# Designing an antibody Fv against a TIGR03943 family protein

The target is a TIGR03943 family putative permease subunit from Bacillaceae.

Target sequence: KGKKEFVTKENINLKDDDVLKGMEKIDNYPGEFTGKKLSFKGFVFRDDSSKKEQYFLFRFGIIHCVADSGVYGMLVKKPEGVEWKNDDWIQIEGEISTEFYQPFHANIPVLEVTKWNKVEQPKEQYVFRGAD

Starting Fv, with heavy (H:) and light (L:) chains each numbered sequentially: VH: DVQLQESGPSLVKPSQTLSLTCSVTGDFARLLNLSWIRKFPGNRLEYMGYVDPLDVTYYNPSLKSRISITRDTSKNQYYLDLNSVTTEDTATYYCANFRGEYWGQGTLVTVSA VL: DIVLTQSPATLSVTPGNSVSLSCRASQSVSSALHWYQQKSHESPRLLIKAASTRLSGIPSRFSGSGSGTDFTLSINSVETEDFGMYFCQQLYSLPLTFGGGTKLEIK

Here is the predicted structure of the unmutated complex.
């Protein structure tokens, strides 16, 4: 169950009502999503503490209540010649791949960016997970 | 990983404001939901409130007219102010992430004339 | 406020024996219940999250069970380093609340 949702699509456009569920599926079944086109919006988080500058695109999400809130998103490969600042909000599109991420000691999904544009910060930044 | 450390005065006089700082280091530090908790003599723990990454605050209703929780993300510091203290506010004060995975070492604050 | 009642208040045990600590909530907290250990002059240490999930680095002799209103922390074959206070905390609704604690001491 759940695995089949999104997996049959070649183009996945996550919106506020399904971005948490979509990220969950991608994290749980990364091999099934490799090569698929993904689009979603989030805020930029740049990790300045590592030798290799790394970028994530995140949403703040809630599963049931504040106790299960957190960040949900993906490591992204920023296009060359582009300047992304922490907390910029962007709409992103790219191809899902996987790569080994040493801080987690695991293979994780990565978005190979093909298209992006800056967007305004949403009035409501928290998103909720939908039903299965 | 994340490390938290409380700092501030250990002695405060009645009617004054108790002000404490929580300094945070580590991975994703500015994305914490940062809470303050205190432990009274006699081992009673009280959840005081939090500030989240969007500067949304929650204060325990038992304290809401006296408490303020703020942060400075450029310094990765979080602040607790508790106004109009009495001897009943004598406690060990902790900062912790909301889920309780990371706690500071705690700082004992005594309220005494 | 959701009240958490821990029993017994004090539990005396000989090392090597097993114990169970109780936490009862005044209303259902589903599985949103944490267990902490706190030794003298130390900060609380999260042992079990969400009623039954042991955190990494916590010895396998600790386990949690229950849901709704009745929760149990079990310690198989208590070791000398296990003595101290144990608190439950509900994270189901605000304000978050703690139980009054159980002191585990050497018999």
């Amino acid at each position: 169950k759940g695995k089949k949702e999104f997996v049959t699509k070649e183009n996945i456009n996550l919106k506020d009502d399904d971005v948490l569920k979509g990220m969950e599926k991608i994290d749980n079944y990364p091999g099934e999503f490799t090569g698929k086109k993904l689009s979603f919006k989030g805020f930029v988080f740049r990790d300045d503490s590592s030798k290799k500058e790394q970028y994530f695109l995140f949403r703040f999400g809630i599963i049931h209540c504040v106790a299960d809130s957190g960040v949900y998103g993906m490591l992204v490969k920023k296009p060359e010649g582009v300047e992304w600042k922490n907390d910029d909000w962007i709409q992103i599109e790219g191809e899902i791949s996987t790569e080994f991420y040493q801080p987690f000691h695991a293979n994780i999904p990565v978005l190979e960016v093909t298209k992006w544009n800056k967007v305004e910060q949403p009035k409501e930044q928290y998103v909720f997970r939908g039903a299965d | 990983d994340v490390q938290l450390q409380e700092s501030g005065p250990s002695l405060v006089k009645p009617s004054q404001t108790l002000s404490l700082t929580c300094s945070v280091t580590g991975d994703f530090a500015r994305l914490l939901n940062l809470s303050w908790i205190r432990k009274f003599p006699g081992n009673r723990l009280e959840y005081m409130g939090y500030v989240d990454p969007l500067d949304v605050t929650y204060y325990n209703p038992s304290l809401k007219s006296r408490i303020s929780i703020t942060r400075d993300t450029s310094k990765n510091q979080y602040y607790l102010d508790l106004n109009s203290v009495t001897t009943e506010d004598t406690a060990t004060y902790y900062c912790a992430n909301f889920r309780g995975e990371y706690w500071g070492q705690g700082t004992l604050v005594t309220v005494s004339a | 406020d959701i009240v958490l009642t821990q029993s017994p208040a004090t539990l005396s045990v000989t090392p090597g024996n097993s114990v169970s600590l109780s936490c009862r909530a005044s209303q259902s907290v589903s599985s949103a219940l944490h267990w902490y250990q706190q030794k003298s002059h130390e900060s609380p240490r999260l042992l079990i999250k969400a009623a039954s999930t042991r955190l990494s680095g916590i010895p396998s002799r600790f386990s949690g069970s229950g849901s709704g209103t009745d929760f149990t922390l079990s310690i198989n074959s208590v070791e000398t380093e296990d003595f101290g206070m144990y608190f439950c905390q509900q994270l189901y609704s605000l304000p978050l609340t703690f139980g009054g604690g159980t002191k585990l001491e050497i018999k």

All structures and binding effects described here, however plausible, are computed rather than measured.

## Heavy-chain CDR1

Is substituting H:Arg30 to Pro likely to be harmful to binding?

Prediction: No, it is likely neutral, so the starting design remains the template, the best so far. In CDR-H1, arginine packs against the target's Phe45 and Asn86, hydrogen-bonds to Asn86 and forms a salt bridge with Asp87. Proline keeps only the Phe45 contact, while H:Arg99 gains a hydrogen bond to target Tyr72. The polar contacts at position 30 appear dispensable here.

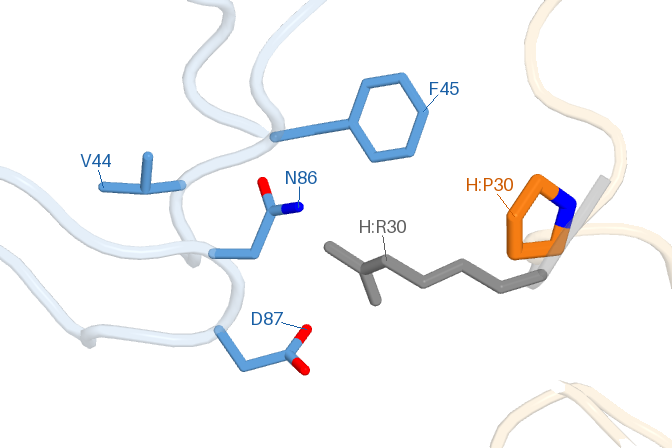
H:Arg30 to Pro near target Phe45, Asn86 and Asp87, with the old side chain gray, the new one orange and target residues blue. In every panel, a dashed line is a polar contact in that particular model; only those that persist from model to model count as bonds in the text.

How does H:Arg30 to Gln look for binding?

Prediction: Poor; modelled binding deteriorates and the template stands. The complex has no reliable pose, so glutamine's contacts are unknown. Losing the salt bridge cannot be the whole explanation, because proline loses it too. Perhaps proline compensates by restraining the loop, which flexible glutamine cannot do.

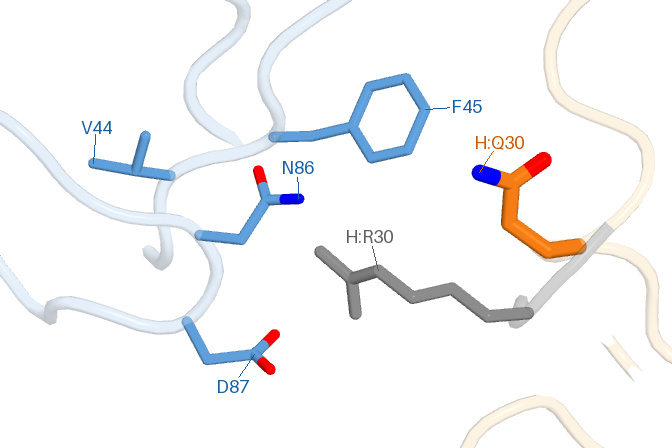
H:Arg30 to Gln beside target Phe45, Asn86 and Asp87.

## Around the target's Val66 and Ala67

Relative to the template, would L:Leu91 to Gln be expected to raise or lower binding?

Prediction: Neither; it would likely leave binding unchanged, and leucine stays. Both side chains reach from CDR-L3 to target Ala67, suggesting that this small contact does not require a hydrophobic partner.

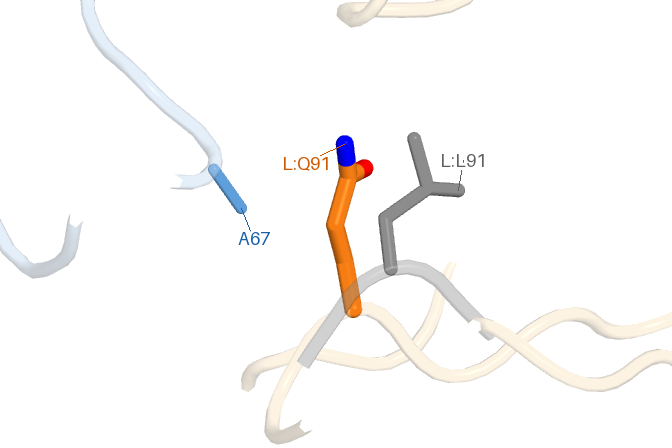
L:Leu91 to Gln beside target Ala67.

Does H:Tyr50 to Phe leave the target bound more firmly than the template does?

Prediction: No, about as firmly in the model, and tyrosine is retained. This CDR-H2 tyrosine only grazes target Val66, whereas phenylalanine rests against Val66 and Ala67. A ring without the hydroxyl suits these nonpolar residues, but the closer fit brings no clear benefit.

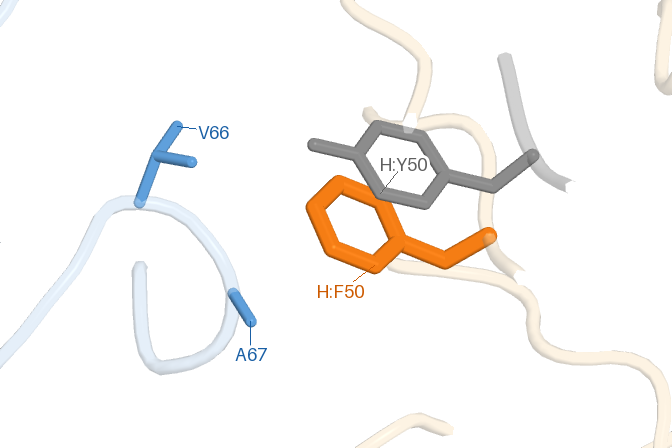
H:Tyr50 to Phe beside target Val66 and Ala67.

## Heavy-chain CDR2 and CDR3

Were the binder to carry H:Asp52 to Gly, how would it fare relative to the template?

Prediction: Likely on par, so the template is unchanged. Aspartate in CDR-H2 hydrogen-bonds to target Tyr126, while glycine makes no lasting contact. New contacts elsewhere may offset the loss: H:Tyr50 meets Ala67, H:Phe98 meets Asp68, and H:Arg99 forms a salt bridge with Asp68.

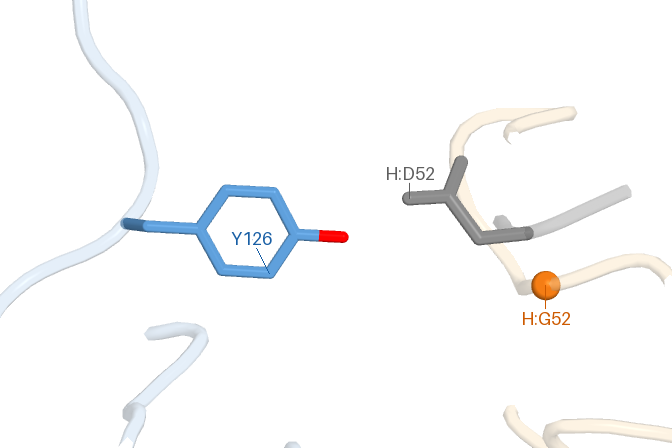
H:Asp52 to Gly beside target Tyr126.

Is H:Arg99 to Gly likely to harm binding?

Prediction: No, it is likely neutral, and arginine stays. The hydrogen bond from this CDR-H3 residue to the backbone of target Ser69 disappears, as does the contact between H:Leu31 and target Phe60. The long, charged side chain seems to contribute little overall.

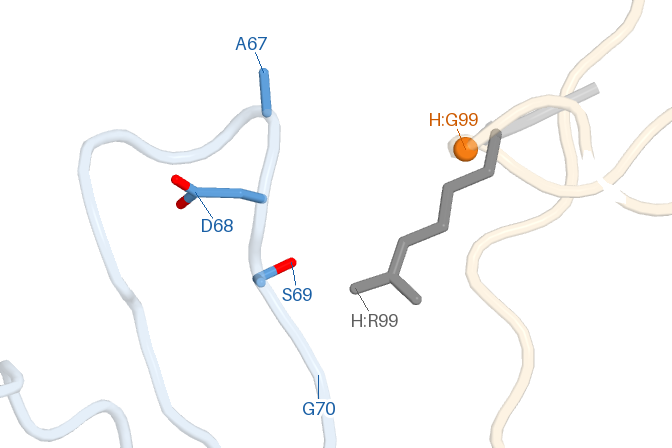
H:Arg99 to Gly beside target Ala67, Asp68, Ser69 and Gly70.

How does H:Phe98 to His look for binding?

Prediction: Very promising; computed binding improves greatly, and this design becomes the template. Phenylalanine in CDR-H3 lies against target Val66 and Ala67. Histidine lies against Ala67 and Asp68 and hydrogen-bonds to the backbone of Ala67 and Ser69. In addition, H:Arg99 bonds to target Tyr72 and L:Leu96 reaches Ala67. The likely advantage is that histidine keeps a flat ring while adding nitrogens that can pair with the loop's backbone.

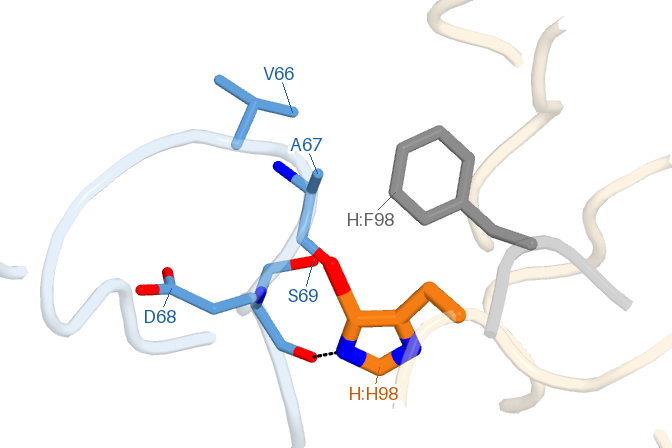
H:Phe98 to His beside target Val66, Ala67, Asp68 and Ser69.

## CDR-H1 and the target's strands

Would H:Leu31 to Met be expected to raise or lower binding relative to the template?

Prediction: Lower it sharply, most likely, so leucine is kept. Leucine nestles among the target's Phe43, Phe45, Phe58, Phe60 and Val71, a hydrophobic patch formed by strands. With methionine, no dependable pose emerges. Both residues are nonpolar, so the patch probably favors leucine's branched shape over a longer, more flexible chain.

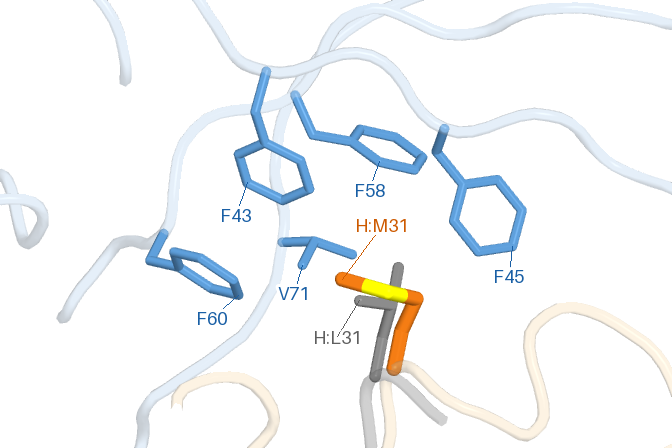
H:Leu31 to Met among target Phe43, Phe45, Phe58, Phe60 and Val71.

Is the target held more firmly with H:Asn33 to Pro than by the template?

Prediction: No, it is expected to be held just as firmly, and the template stands. Asparagine hydrogen-bonds to the backbone of target Val66, whereas proline merely brushes Ser69. L:Leu91 gains contact with Ala67, but H:His98 loses Asp68 and H:Arg99 loses Tyr72. These changes appear to cancel out.

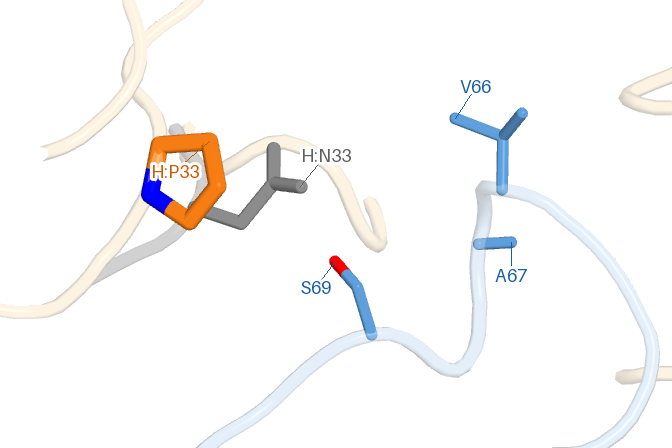
H:Asn33 to Pro beside target Val66, Ala67 and Ser69.

How would a binder carrying H:Arg30 to Met fare against the target?

Prediction: Likely far worse than the template, which is retained. Arginine contacts target Phe45, Asn86 and Asp87, while the methionine design cannot be placed with confidence. Like glutamine, methionine is flexible and uncharged, offering neither arginine's salt bridge nor proline's rigidity. That explanation is tentative, since proline was tested on an earlier template.

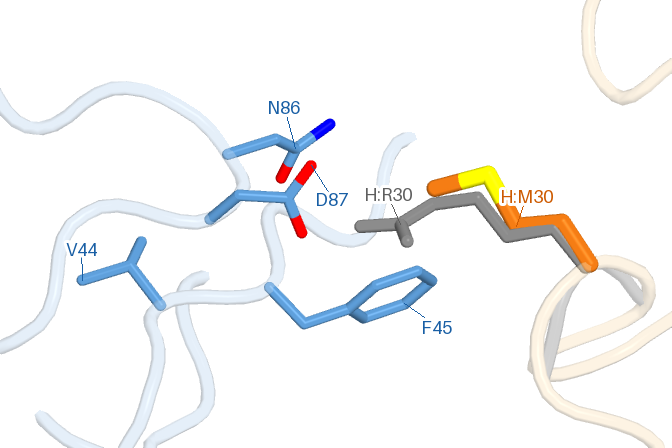
H:Arg30 to Met beside target Phe45, Asn86 and Asp87.

## The target loop from His64 to Ser69

Are H:Asn33 to Pro, H:Arg99 to Ser and L:Tyr92 to Glu together likely to harm binding?

Prediction: No, they are likely beneficial, and all three enter the template. H:Pro33 trades the hydrogen bond to Val66 for packing against target Val66, Ala67 and Ser69. H:Arg99 had bonded to Tyr72 and the backbone of Asp68; serine sits against Asp68 and hydrogen-bonds to it. In CDR-L3, L:Tyr92 had skimmed target Cys65, and glutamate has no stable contact.

Elsewhere, H:Leu32 reaches target Gly70, H:Asp52 reaches Val66 and L:Ala32 reaches His64. H:Arg30 loses its bonds to Asn86 and Asp87, and H:His98 loses its bond to the Ala67 backbone. Smaller side chains may let the loop settle closer, but no single substitution can take the credit, and H:Pro33 alone was neutral.

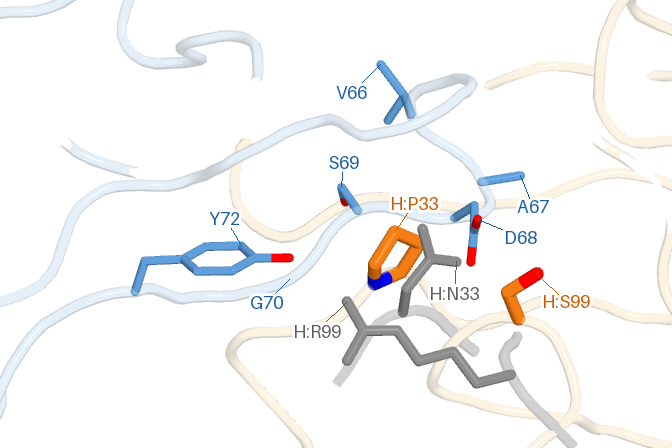
H:Arg99 to Ser and H:Asn33 to Pro beside target Val66, Ala67, Asp68, Ser69 and Tyr72.

How does H:Ser99 to Lys look for binding?

Prediction: Very poor; modelled binding deteriorates greatly, so serine stays. Its hydrogen bond to target Asp68 gives way to glancing contacts with Ala67, Asp68 and Ser69, despite lysine's complementary charge. H:Leu32 loses Gly70, H:Pro33 loses Ala67 and L:Ala32 loses His64, although H:Arg30 regains its polar bonds and H:His98 packs against Ala67. Arginine and glycine were interchangeable earlier, so a long side chain may be a problem only in this rearranged interface.

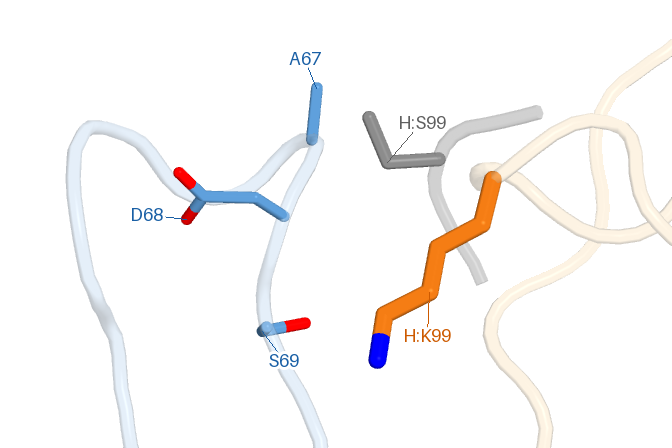
H:Ser99 to Lys beside target Ala67, Asp68 and Ser69.

## The margins of the interface

Relative to the template, would H:Thr57 to Pro be expected to raise or lower binding?

Prediction: Raise it, most likely, and this design becomes the template. Neither residue at this CDR-H2 position makes steady contact with the target. Elsewhere, H:Asp27 gains a hydrogen bond to target Ser49, H:Arg30 recovers its salt bridge with Asp87, and H:Leu31 regains Phe60. Proline may act indirectly by stiffening the backbone, though the contacts do not establish this.

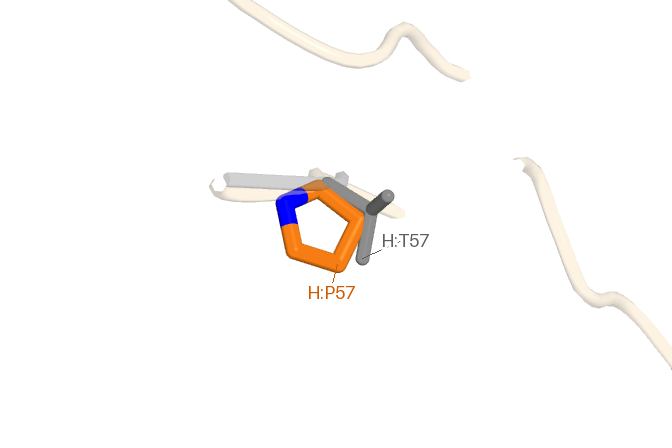
H:Thr57 to Pro, with no target residue close enough to be drawn.

Does L:Ser31 to Lys leave the target bound more firmly than the template does?

Prediction: No, just as firmly by computation, and serine is kept. Neither side chain engages the target consistently from CDR-L1, so the added charge has no evident partner. L:Leu94 loses contact with target Cys65 at no apparent cost.

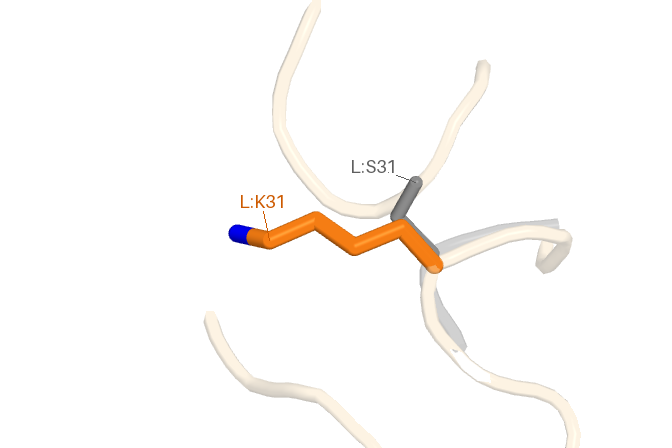
L:Ser31 to Lys, with no target residue close enough to be drawn.

## What the target wants

The best design carries H:Asn33 to Pro, H:Thr57 to Pro, H:Phe98 to His, H:Arg99 to Ser and L:Tyr92 to Glu. It is predicted to bind far better than the start, with a confidently modelled interface.

Final sequence: VH: DVQLQESGPSLVKPSQTLSLTCSVTGDFARLLPLSWIRKFPGNRLEYMGYVDPLDVPYYNPSLKSRISITRDTSKNQYYLDLNSVTTEDTATYYCANHSGEYWGQGTLVTVSA VL: DIVLTQSPATLSVTPGNSVSLSCRASQSVSSALHWYQQKSHESPRLLIKAASTRLSGIPSRFSGSGSGTDFTLSINSVETEDFGMYFCQQLESLPLTFGGGTKLEIK

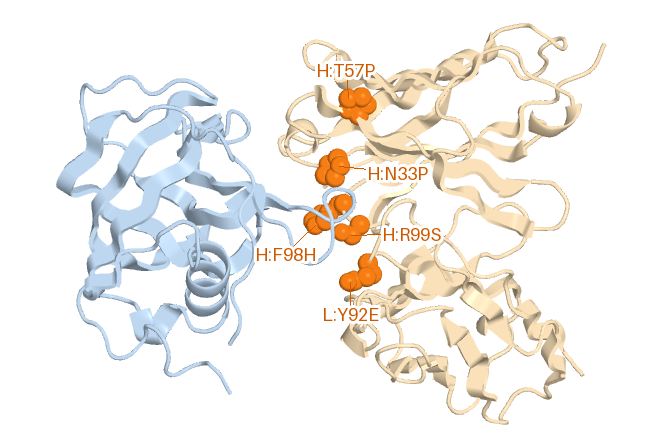
The whole final complex, with the target pale blue, the binder pale orange and side chains that differ from the start as orange spheres.

On the target's phenylalanine-rich strands, the predictions favor a branched hydrophobic anchor, H:Leu31. H:Phe28, H:Pro53 and H:Leu54 extend this nonpolar surface, though none was varied. Alongside, H:Arg30 pairs with target Asp87, and proline is the only tested replacement that is tolerated.

At the target's His64 to Ser69 loop, they favor compact polar residues in CDR-H3: H:Ser99 against Asp68, and H:His98, which brings a large predicted gain although its contacts do not persist in the final model. H:Pro33, H:Tyr50 and light-chain leucines supply the surrounding packing, with H:Pro57 helping from outside the interface.

They argue against methionine at H:31, glutamine or methionine at H:30, and lysine in place of H:Ser99.